Nanobody variants against the TRAM domain of a tRNA-modifying enzyme

The target is the TRAM domain of tRNA-2-methylthio-N(6)-dimethylallyladenosine synthase from Prochlorococcus marinus.

Target sequence: VRYKDRVEEVLAENTNPKDKQQLMGRTRTNRLTFFPKVDNQGNSYKPGDLVKVRVKDIRAFSLSGVIEN

Starting nanobody, numbered sequentially along the chain: QWQLVESGGGLVQAGGSLRLSCTASGFTVSSVFSGWYRQTAGNEREWVAFIYTAGSTGYADSVKGRFTISRDNAKNTVYLQMNSLKPEDTAVYYCAAGSEDAEEASWGQGTPVTVSS

The predicted pose of the binder on its target:
Amino acid sequence: VRYKDRVEEVLAENTNPKDKQQLMGRTRTNRLTFFPKVDNQGNSYKPGDLVKVRVKDIRAFSLSGVIEN
Amino acid sequence: QWQLVESGGGLVQAGGSLRLSCTASGFTVSSVFSGWYRQTAGNEREWVAFIYTAGSTGYADSVKGRFTISRDNAKNTVYLQMNSLKPEDTAVYYCAAGSEDAEEASWGQGTPVTVSS
């Protein structure tokens, strides 16, 4: 699995309707990616932001991770 | 039970084309995420392409512009059109399906593709 611990550029598209503390977005290759909207420094992000996400978990059809800053 | 059956693999010359098919039974392809992975001997399965429930698609960099994923809901079938094939595309191709957050996909048995130079 090639994505674990890679940093991917993700365009945040929406809040995750199943978890309001997360954003969901797509990588450049259109991979669905979920991540908390607040980084480890307390900065908050919103739909429309282009963020770097360090991938922590790879599911069959989606990625999840945390914002890399 | 969810079943996926791939077909369309074979031997093809570099620069050629193949169309893979994946016919589903036990579920409706338009209600799930589906796609294709491939695997060479001694390596992990590699993502190739996905099609999402709303119909948007994603492709690995190595195939973008050459491969097209599509589905035919009336036939409950997902396709992978592979154009401009290269020897490095040689692999066993697996159809995959599942929900957005599935830990593991439901997999087909695979269809081998060999691209000769």

All structures and effects on binding described here are computed estimates, and none has been tested by experiment.

The first mutant swaps G to M at position 35 in CDR1 and T to A at position 57 in CDR2. In the starting binder, G35 grazes target F61, and the T57 backbone hydrogen-bonds to target N30. With these swaps in the binder, predicted affinity falls. The model finds no reliable placement for the mutant, so its contacts are unknown. Methionine may need room that glycine does not, but either swap could be responsible. The starting design remains the current lead.

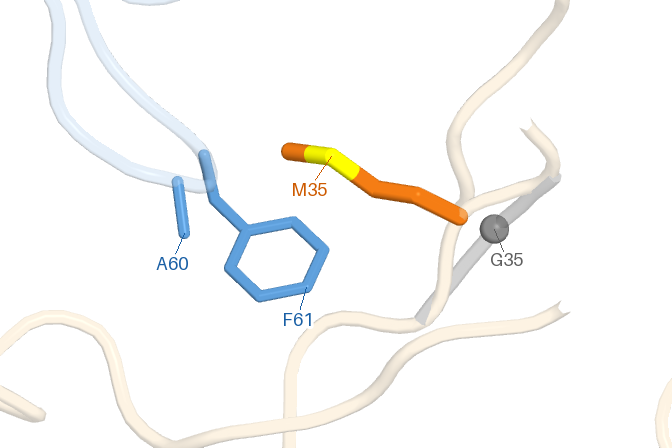
G to M at position 35, laid onto the starting pose near target A60 and F61, with the old side chain gray, the new one orange and target residues blue. In every panel, a dashed line is a polar contact in that particular model; the text counts only contacts that most of the models share.

The next mutant swaps F to L at position 50 in CDR2 and A to W at position 97 in CDR3. Binder F50 rests against target R31 and F61, while binder A97 only brushes F61. Carrying both, the binder is predicted to be about as strong as the current lead, which is kept. L50 makes only glancing contact with target N30, R31 and F61, and W97 engages no more than alanine did. Binder F33 and A96 lose their packing on target L32 and F61, respectively. The contacts do not explain why this costs so little.

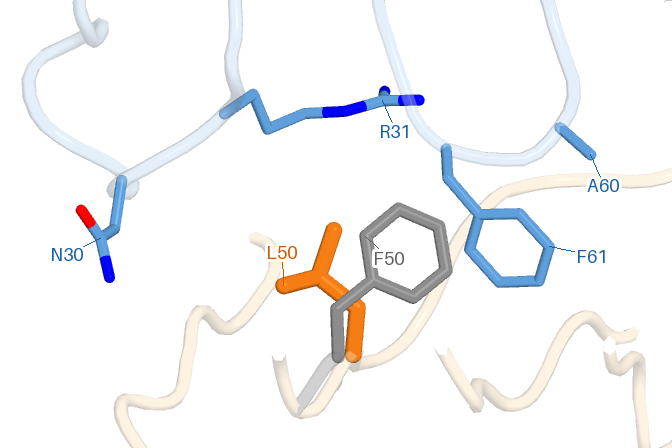
F to L at position 50, with target N30, R31, A60 and F61.

Two CDR2 swaps follow, A to D at position 54 and G to T at position 58. Binder A54 has no consistent partner, and G58 lightly touches target T29 and N30. Modelled in complex with the target, this mutant appears stronger, and it becomes the current lead. T58 hydrogen-bonds to the backbone of target T29 and packs against N30, while binder D54 finds no stable contact. Threonine, offering this loop both a hydroxyl and a methyl group, is the likelier contributor, although neither swap is tested alone.

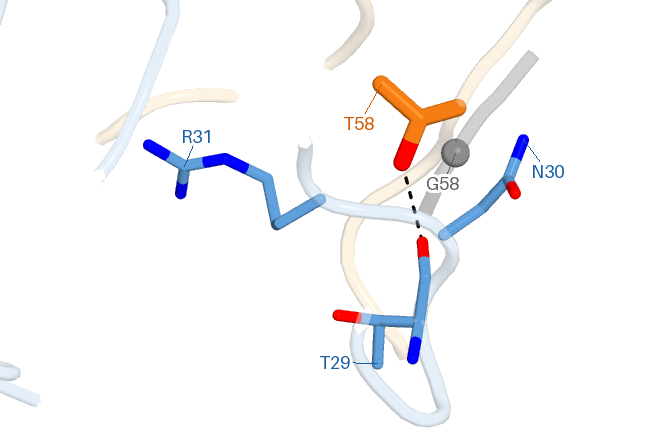
G to T at position 58, beside target T29, N30 and R31.

In CDR1, F to R at position 33 replaces a ring that lies against target L32 and F61. When arginine goes into the binder, predicted affinity falls sharply, and the swap is dropped. No dependable pose emerges. A long, charged side chain is probably a poor match for two hydrophobic neighbours, which cannot replace the water it would give up.

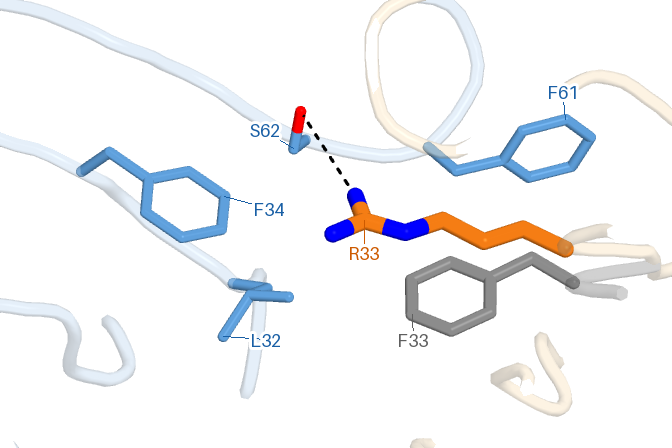
F to R at position 33, with target L32, F34, F61 and S62.

In CDR3, S to E at position 99 comes with E to I at position 103. Binder S99 skims target F61, while binder E103 forms a salt bridge with target R59 but also lies near the like charge of target D57. Carrying this pair, the binder is expected to be stronger, and both swaps join the current lead. I103 packs against target R59 and makes a backbone-to-backbone hydrogen bond with A60, while binder E99 remains marginal. Relief of charge repulsion, along with these contacts, plausibly outweighs the lost salt bridge, though E99 may also contribute.

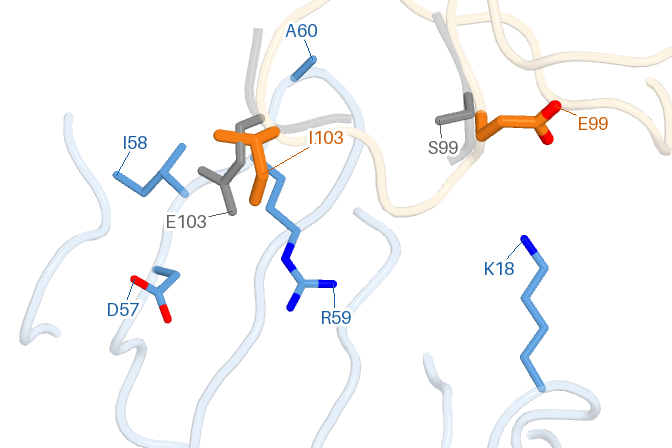
E to I at position 103 and S to E at position 99, with target K18, D57, R59 and A60.

The next swaps are T to H at position 58 and I to Q at position 103. Binder T58 contacts target T29 and N30, and binder I103 contacts target R59 and A60. The modelled mutant appears weaker, so the current lead stands. H58 has no lasting contact, and Q103 keeps only the backbone bond to target A60. Hydrogen bonds from binder Y52 to target L32 and from binder T57 to target N30 also disappear. The histidine ring may unsettle CDR2, but its effect cannot be separated from that of glutamine.

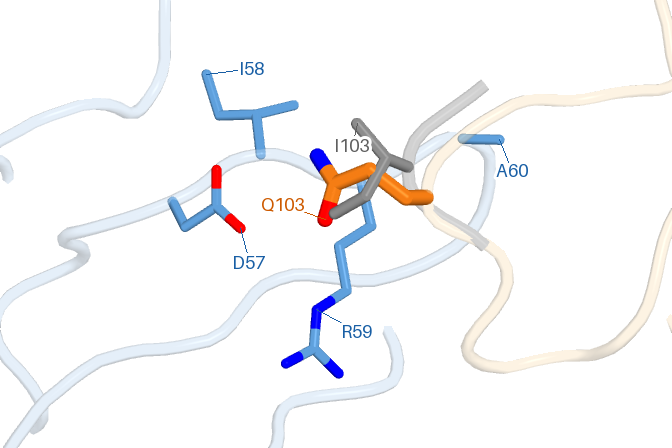
I to Q at position 103, near target D57, I58, R59 and A60.

Another mutant pairs S to T at position 34 in CDR1 with T to L at position 57. Binder S34 grazes target F61, and binder T57 bonds to target N30 through its backbone. With both swaps in place, predicted affinity holds, and neither is adopted. The new residues repeat the old contacts, and binder Y52 gains packing against target L32. Position 57 probably tolerates leucine because a backbone bond needs no particular side chain.

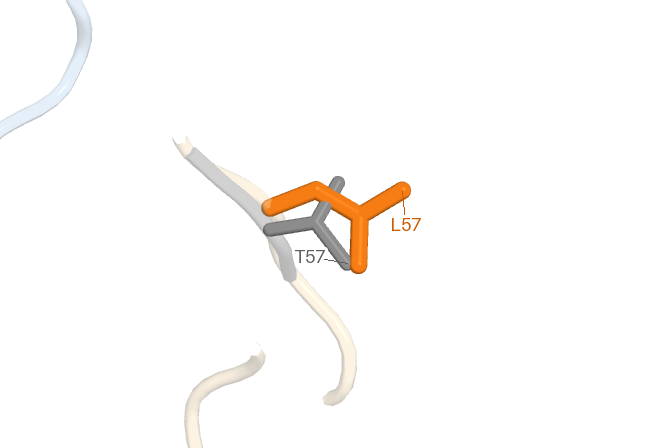
T to L at position 57, with no target residue near enough to draw.

D to N at position 54 removes a charge from a residue that, in the current lead, just reaches target R26. Carrying asparagine, the binder is predicted to be about as strong as before, and D54 stays. N54 has no steady partner, and binder Y52 loses its bond to the backbone of target L32. The charge seems to matter little in this background.

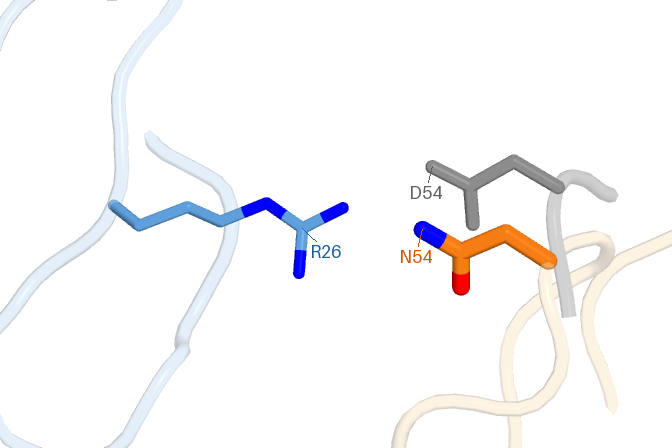
D to N at position 54, next to target R26.

Back in CDR3, E to S at position 100 accompanies A to K at position 102. Binder E100 leans on target F34 and bonds through its backbone to S62, while binder A102 shares a backbone hydrogen bond with target A60. In the modelled complex, this mutant seems a weaker binder and is set aside. Both backbone bonds survive, but packing on target F34 is lost, as is that of binder A96 on target F61 and binder I103 on target R59. Serine may be too short, or lysine unwelcome near the positive R59.

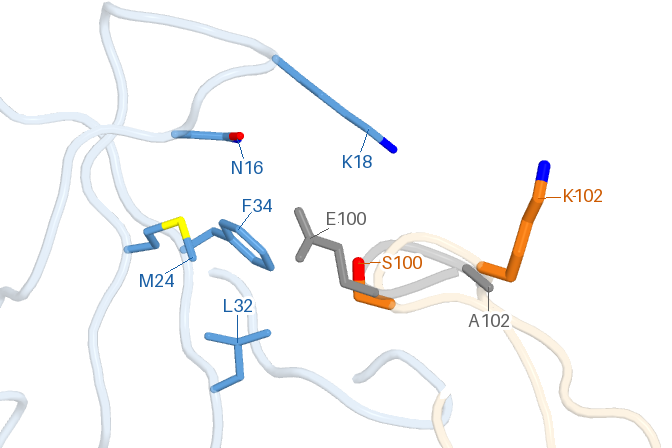
E to S at position 100 and A to K at position 102, with target N16, K18, M24, L32 and F34.

The following mutant swaps A to D at position 102 and I to S at position 103. Both old residues bond to the backbone of target A60, and the isoleucine also lies along target R59. When these swaps enter the binder, predicted affinity holds, leaving the current lead unchanged. D102 keeps its backbone bond, whereas S103 barely reaches the target. Binder E100 gains a salt bridge with target K18, and binder Y52 loses its bond to target N30. The gain may offset the losses, and isoleucine appears replaceable in this combination.

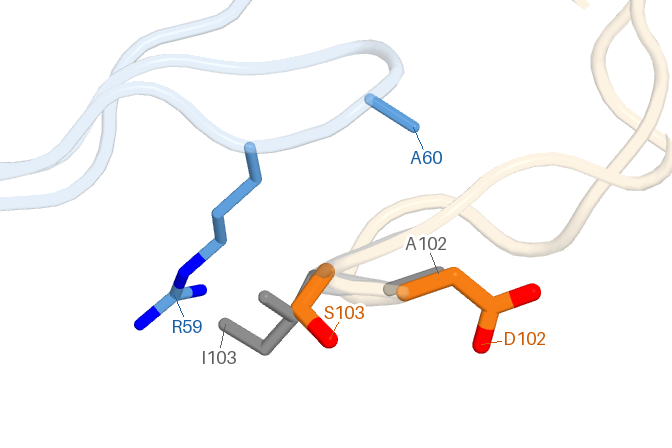
A to D at position 102 and I to S at position 103, beside target R59 and A60.

F to V at position 33 puts a small, branched side chain in place of the ring that contacts target L32 and F61. Carrying this single swap, the binder is predicted to be much stronger, and it becomes the current lead. V33 packs only against target F61. Binder Y52 now packs on target L32 while losing its bond to N30, and binder D101 takes over from E100 against target F34. A likely reading is that valine keeps the site hydrophobic while leaving its neighbours room to settle.

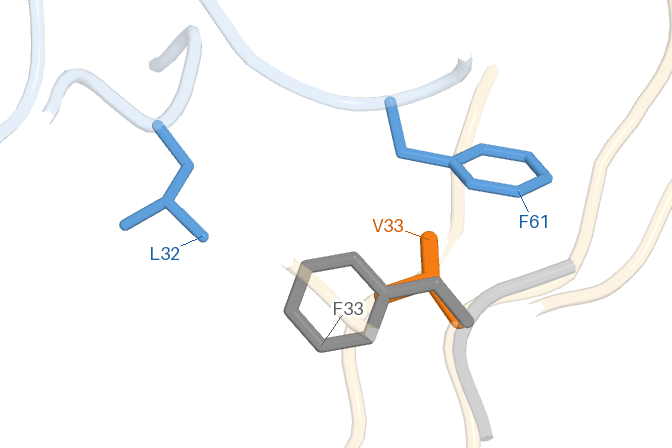
F to V at position 33, with target L32 and F61.

Next come S to Q at position 56 in CDR2 and E to V at position 100. Binder S56 hydrogen-bonds to target R26, and binder E100 now rests on target L32, with its backbone bonded to S62. With these swaps, computed affinity falls, and they are not kept. Q56 bonds to target N30 instead of R26. V100 preserves the glutamate's contacts, but binder D101 comes away from target F34. Either the redirected bond or a shift in CDR3 could account for the decline.

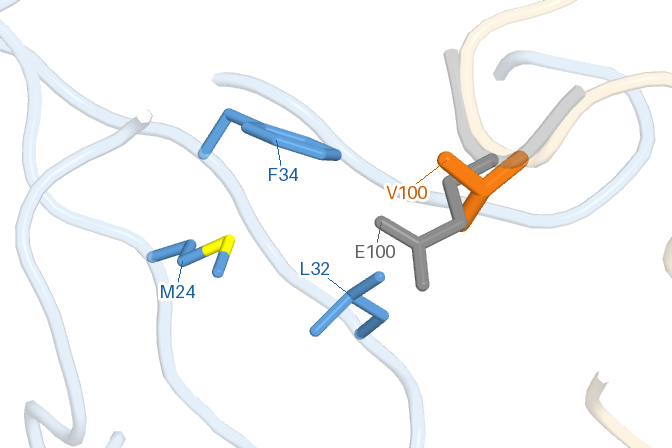
E to V at position 100, near target M24, L32 and F34.

Y to V at position 52 in CDR2 is combined with E to Y at position 99. Binder Y52 packs against target R26 and L32 and hydrogen-bonds to the backbones of L32 and F61, whereas binder E99 only skims F61. Modelled with the target, the mutant looks far weaker, and the current lead stays. V52 makes no steady contact, and Y99 remains peripheral. Binder D54 loses a salt bridge it has in the current lead with target R26, binder S56 loses its bond to the same arginine, and binder T58 leaves target R31, although binder W47 gains packing on target T29. The pattern suggests that tyrosine's ring and hydroxyl anchor CDR2, though the swap is not isolated.

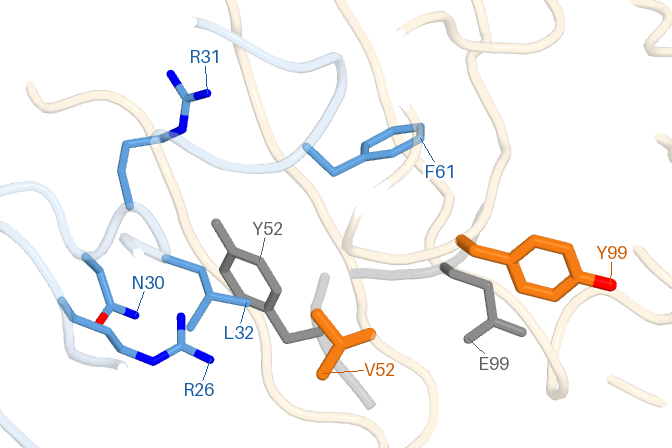
Y to V at position 52 and E to Y at position 99, with target R26, N30, R31, L32 and F61.

D to E at position 101 lengthens a CDR3 side chain that forms a salt bridge with target K18 and packs on F34. Carrying glutamate, the binder is expected to match the current lead, which is retained. E101 still lies against target F34, but now hydrogen-bonds to N16 and pairs with R59. With positive target residues in reach of either length, one salt bridge apparently substitutes for the other.

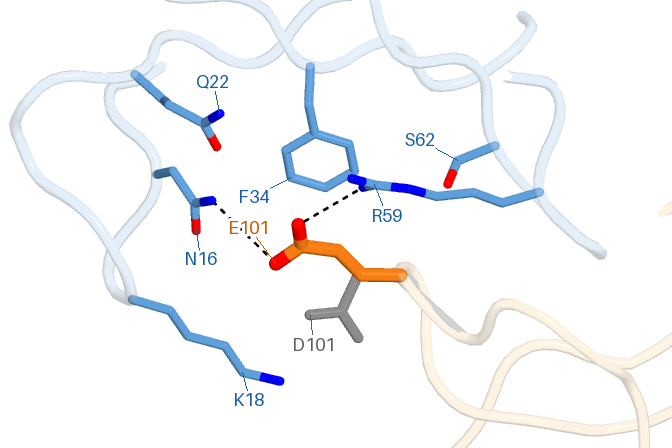
D to E at position 101, among target N16, K18, Q22, F34, R59 and S62.

A to G at position 102 and I to P at position 103 replace the residues that bond to the backbone of target A60, the second of which also packs on target R59. When both go into the binder, predicted affinity drops, and the mutant is discarded. The new residues only graze target R59 and A60, although binder D101 gains packing on target K18. Proline lacks an amide hydrogen and glycine adds flexibility, so either could undo the backbone pairing.

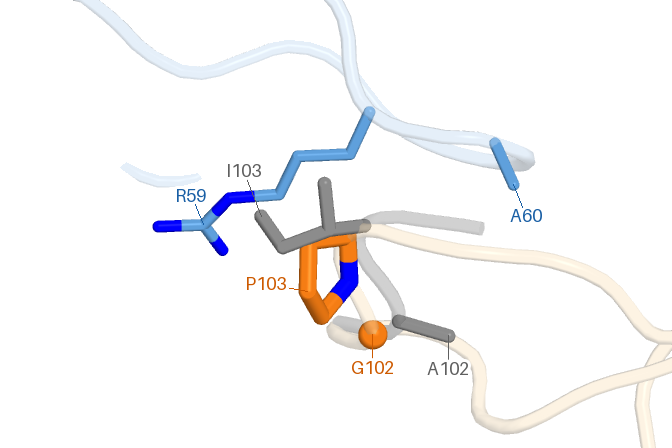
A to G at position 102 and I to P at position 103, beside target R59 and A60.

Another mutant swaps V to F at position 33 and D to W at position 101. Binder V33 sits against target F61, and binder D101 engages target K18 and F34. Carrying these aromatic residues, the binder is predicted to be far weaker than the current lead, and neither is kept. F33 again contacts target L32 and F61, while binder Y52 loses both its packing and its bond to L32. W101 packs on target K18 but cannot form a salt bridge. This fits the idea that F33 crowds Y52, though tryptophan may add to the loss.

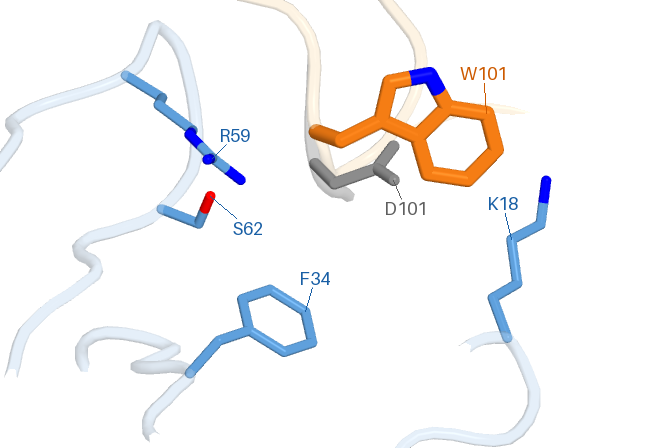
D to W at position 101, with target K18, F34, R59 and S62.

A to G at position 97 is paired with D to N at position 101. Binder A97 brushes target F61, and binder D101 pairs with target K18 while resting on F34. The modelled mutant appears weaker and is not carried forward. G97 still brushes target F61, and N101 keeps the packing but loses the salt bridge. Binder I103 also stops packing on target R59. Since glutamate is tolerated at 101, the missing charge is a plausible cause, though glycine may loosen the loop too.

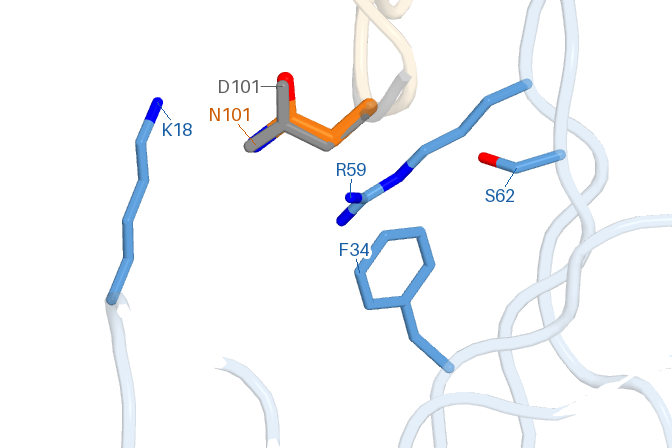
D to N at position 101, with target K18, F34, R59 and S62.

The best design overall carries F to V at position 33, A to D at 54, G to T at 58, S to E at 99 and E to I at 103. It is predicted to bind far more strongly than the start, with moderate confidence in the modelled interface.

Final sequence: QWQLVESGGGLVQAGGSLRLSCTASGFTVSSVVSGWYRQTAGNEREWVAFIYTDGSTTYADSVKGRFTISRDNAKNTVYLQMNSLKPEDTAVYYCAAGEEDAIEASWGQGTPVTVSS

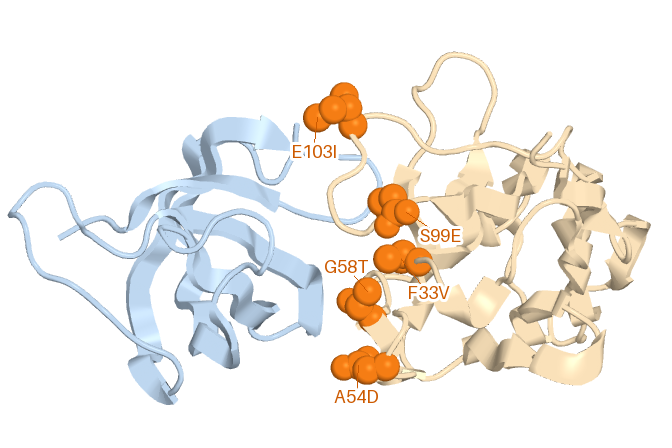
The whole final complex, with the target pale blue, the binder pale orange and side chains that differ from the start as orange spheres.

The predictions favor a binder that covers target L32 and F61 without crowding them. The clearest evidence is at binder position 33, where a small hydrophobic valine does far better than phenylalanine, and arginine far worse. Binder F50, A96 and A105 also pack around target F61, and framework residues Y37 and W47 meet target A60 and R31, respectively. In CDR2, the models favor tyrosine at 52 and threonine at 58, with the short polar S56 and D54 facing target R26. These preferences rest on paired swaps, and the charge at 54 makes little difference when tested alone in an earlier lead.

In CDR3, the predictions favor an acidic residue at 101 near target K18 and R59, glutamate retained at 100, and a backbone at 102 and 103 that can hydrogen-bond to target A60, preferably with an uncharged side chain such as isoleucine at 103. They argue against a bulky or positive residue at 33 and, less directly, against methionine at 35, a small residue at 52, histidine at 58, lysine or glycine at 102, and proline at 103.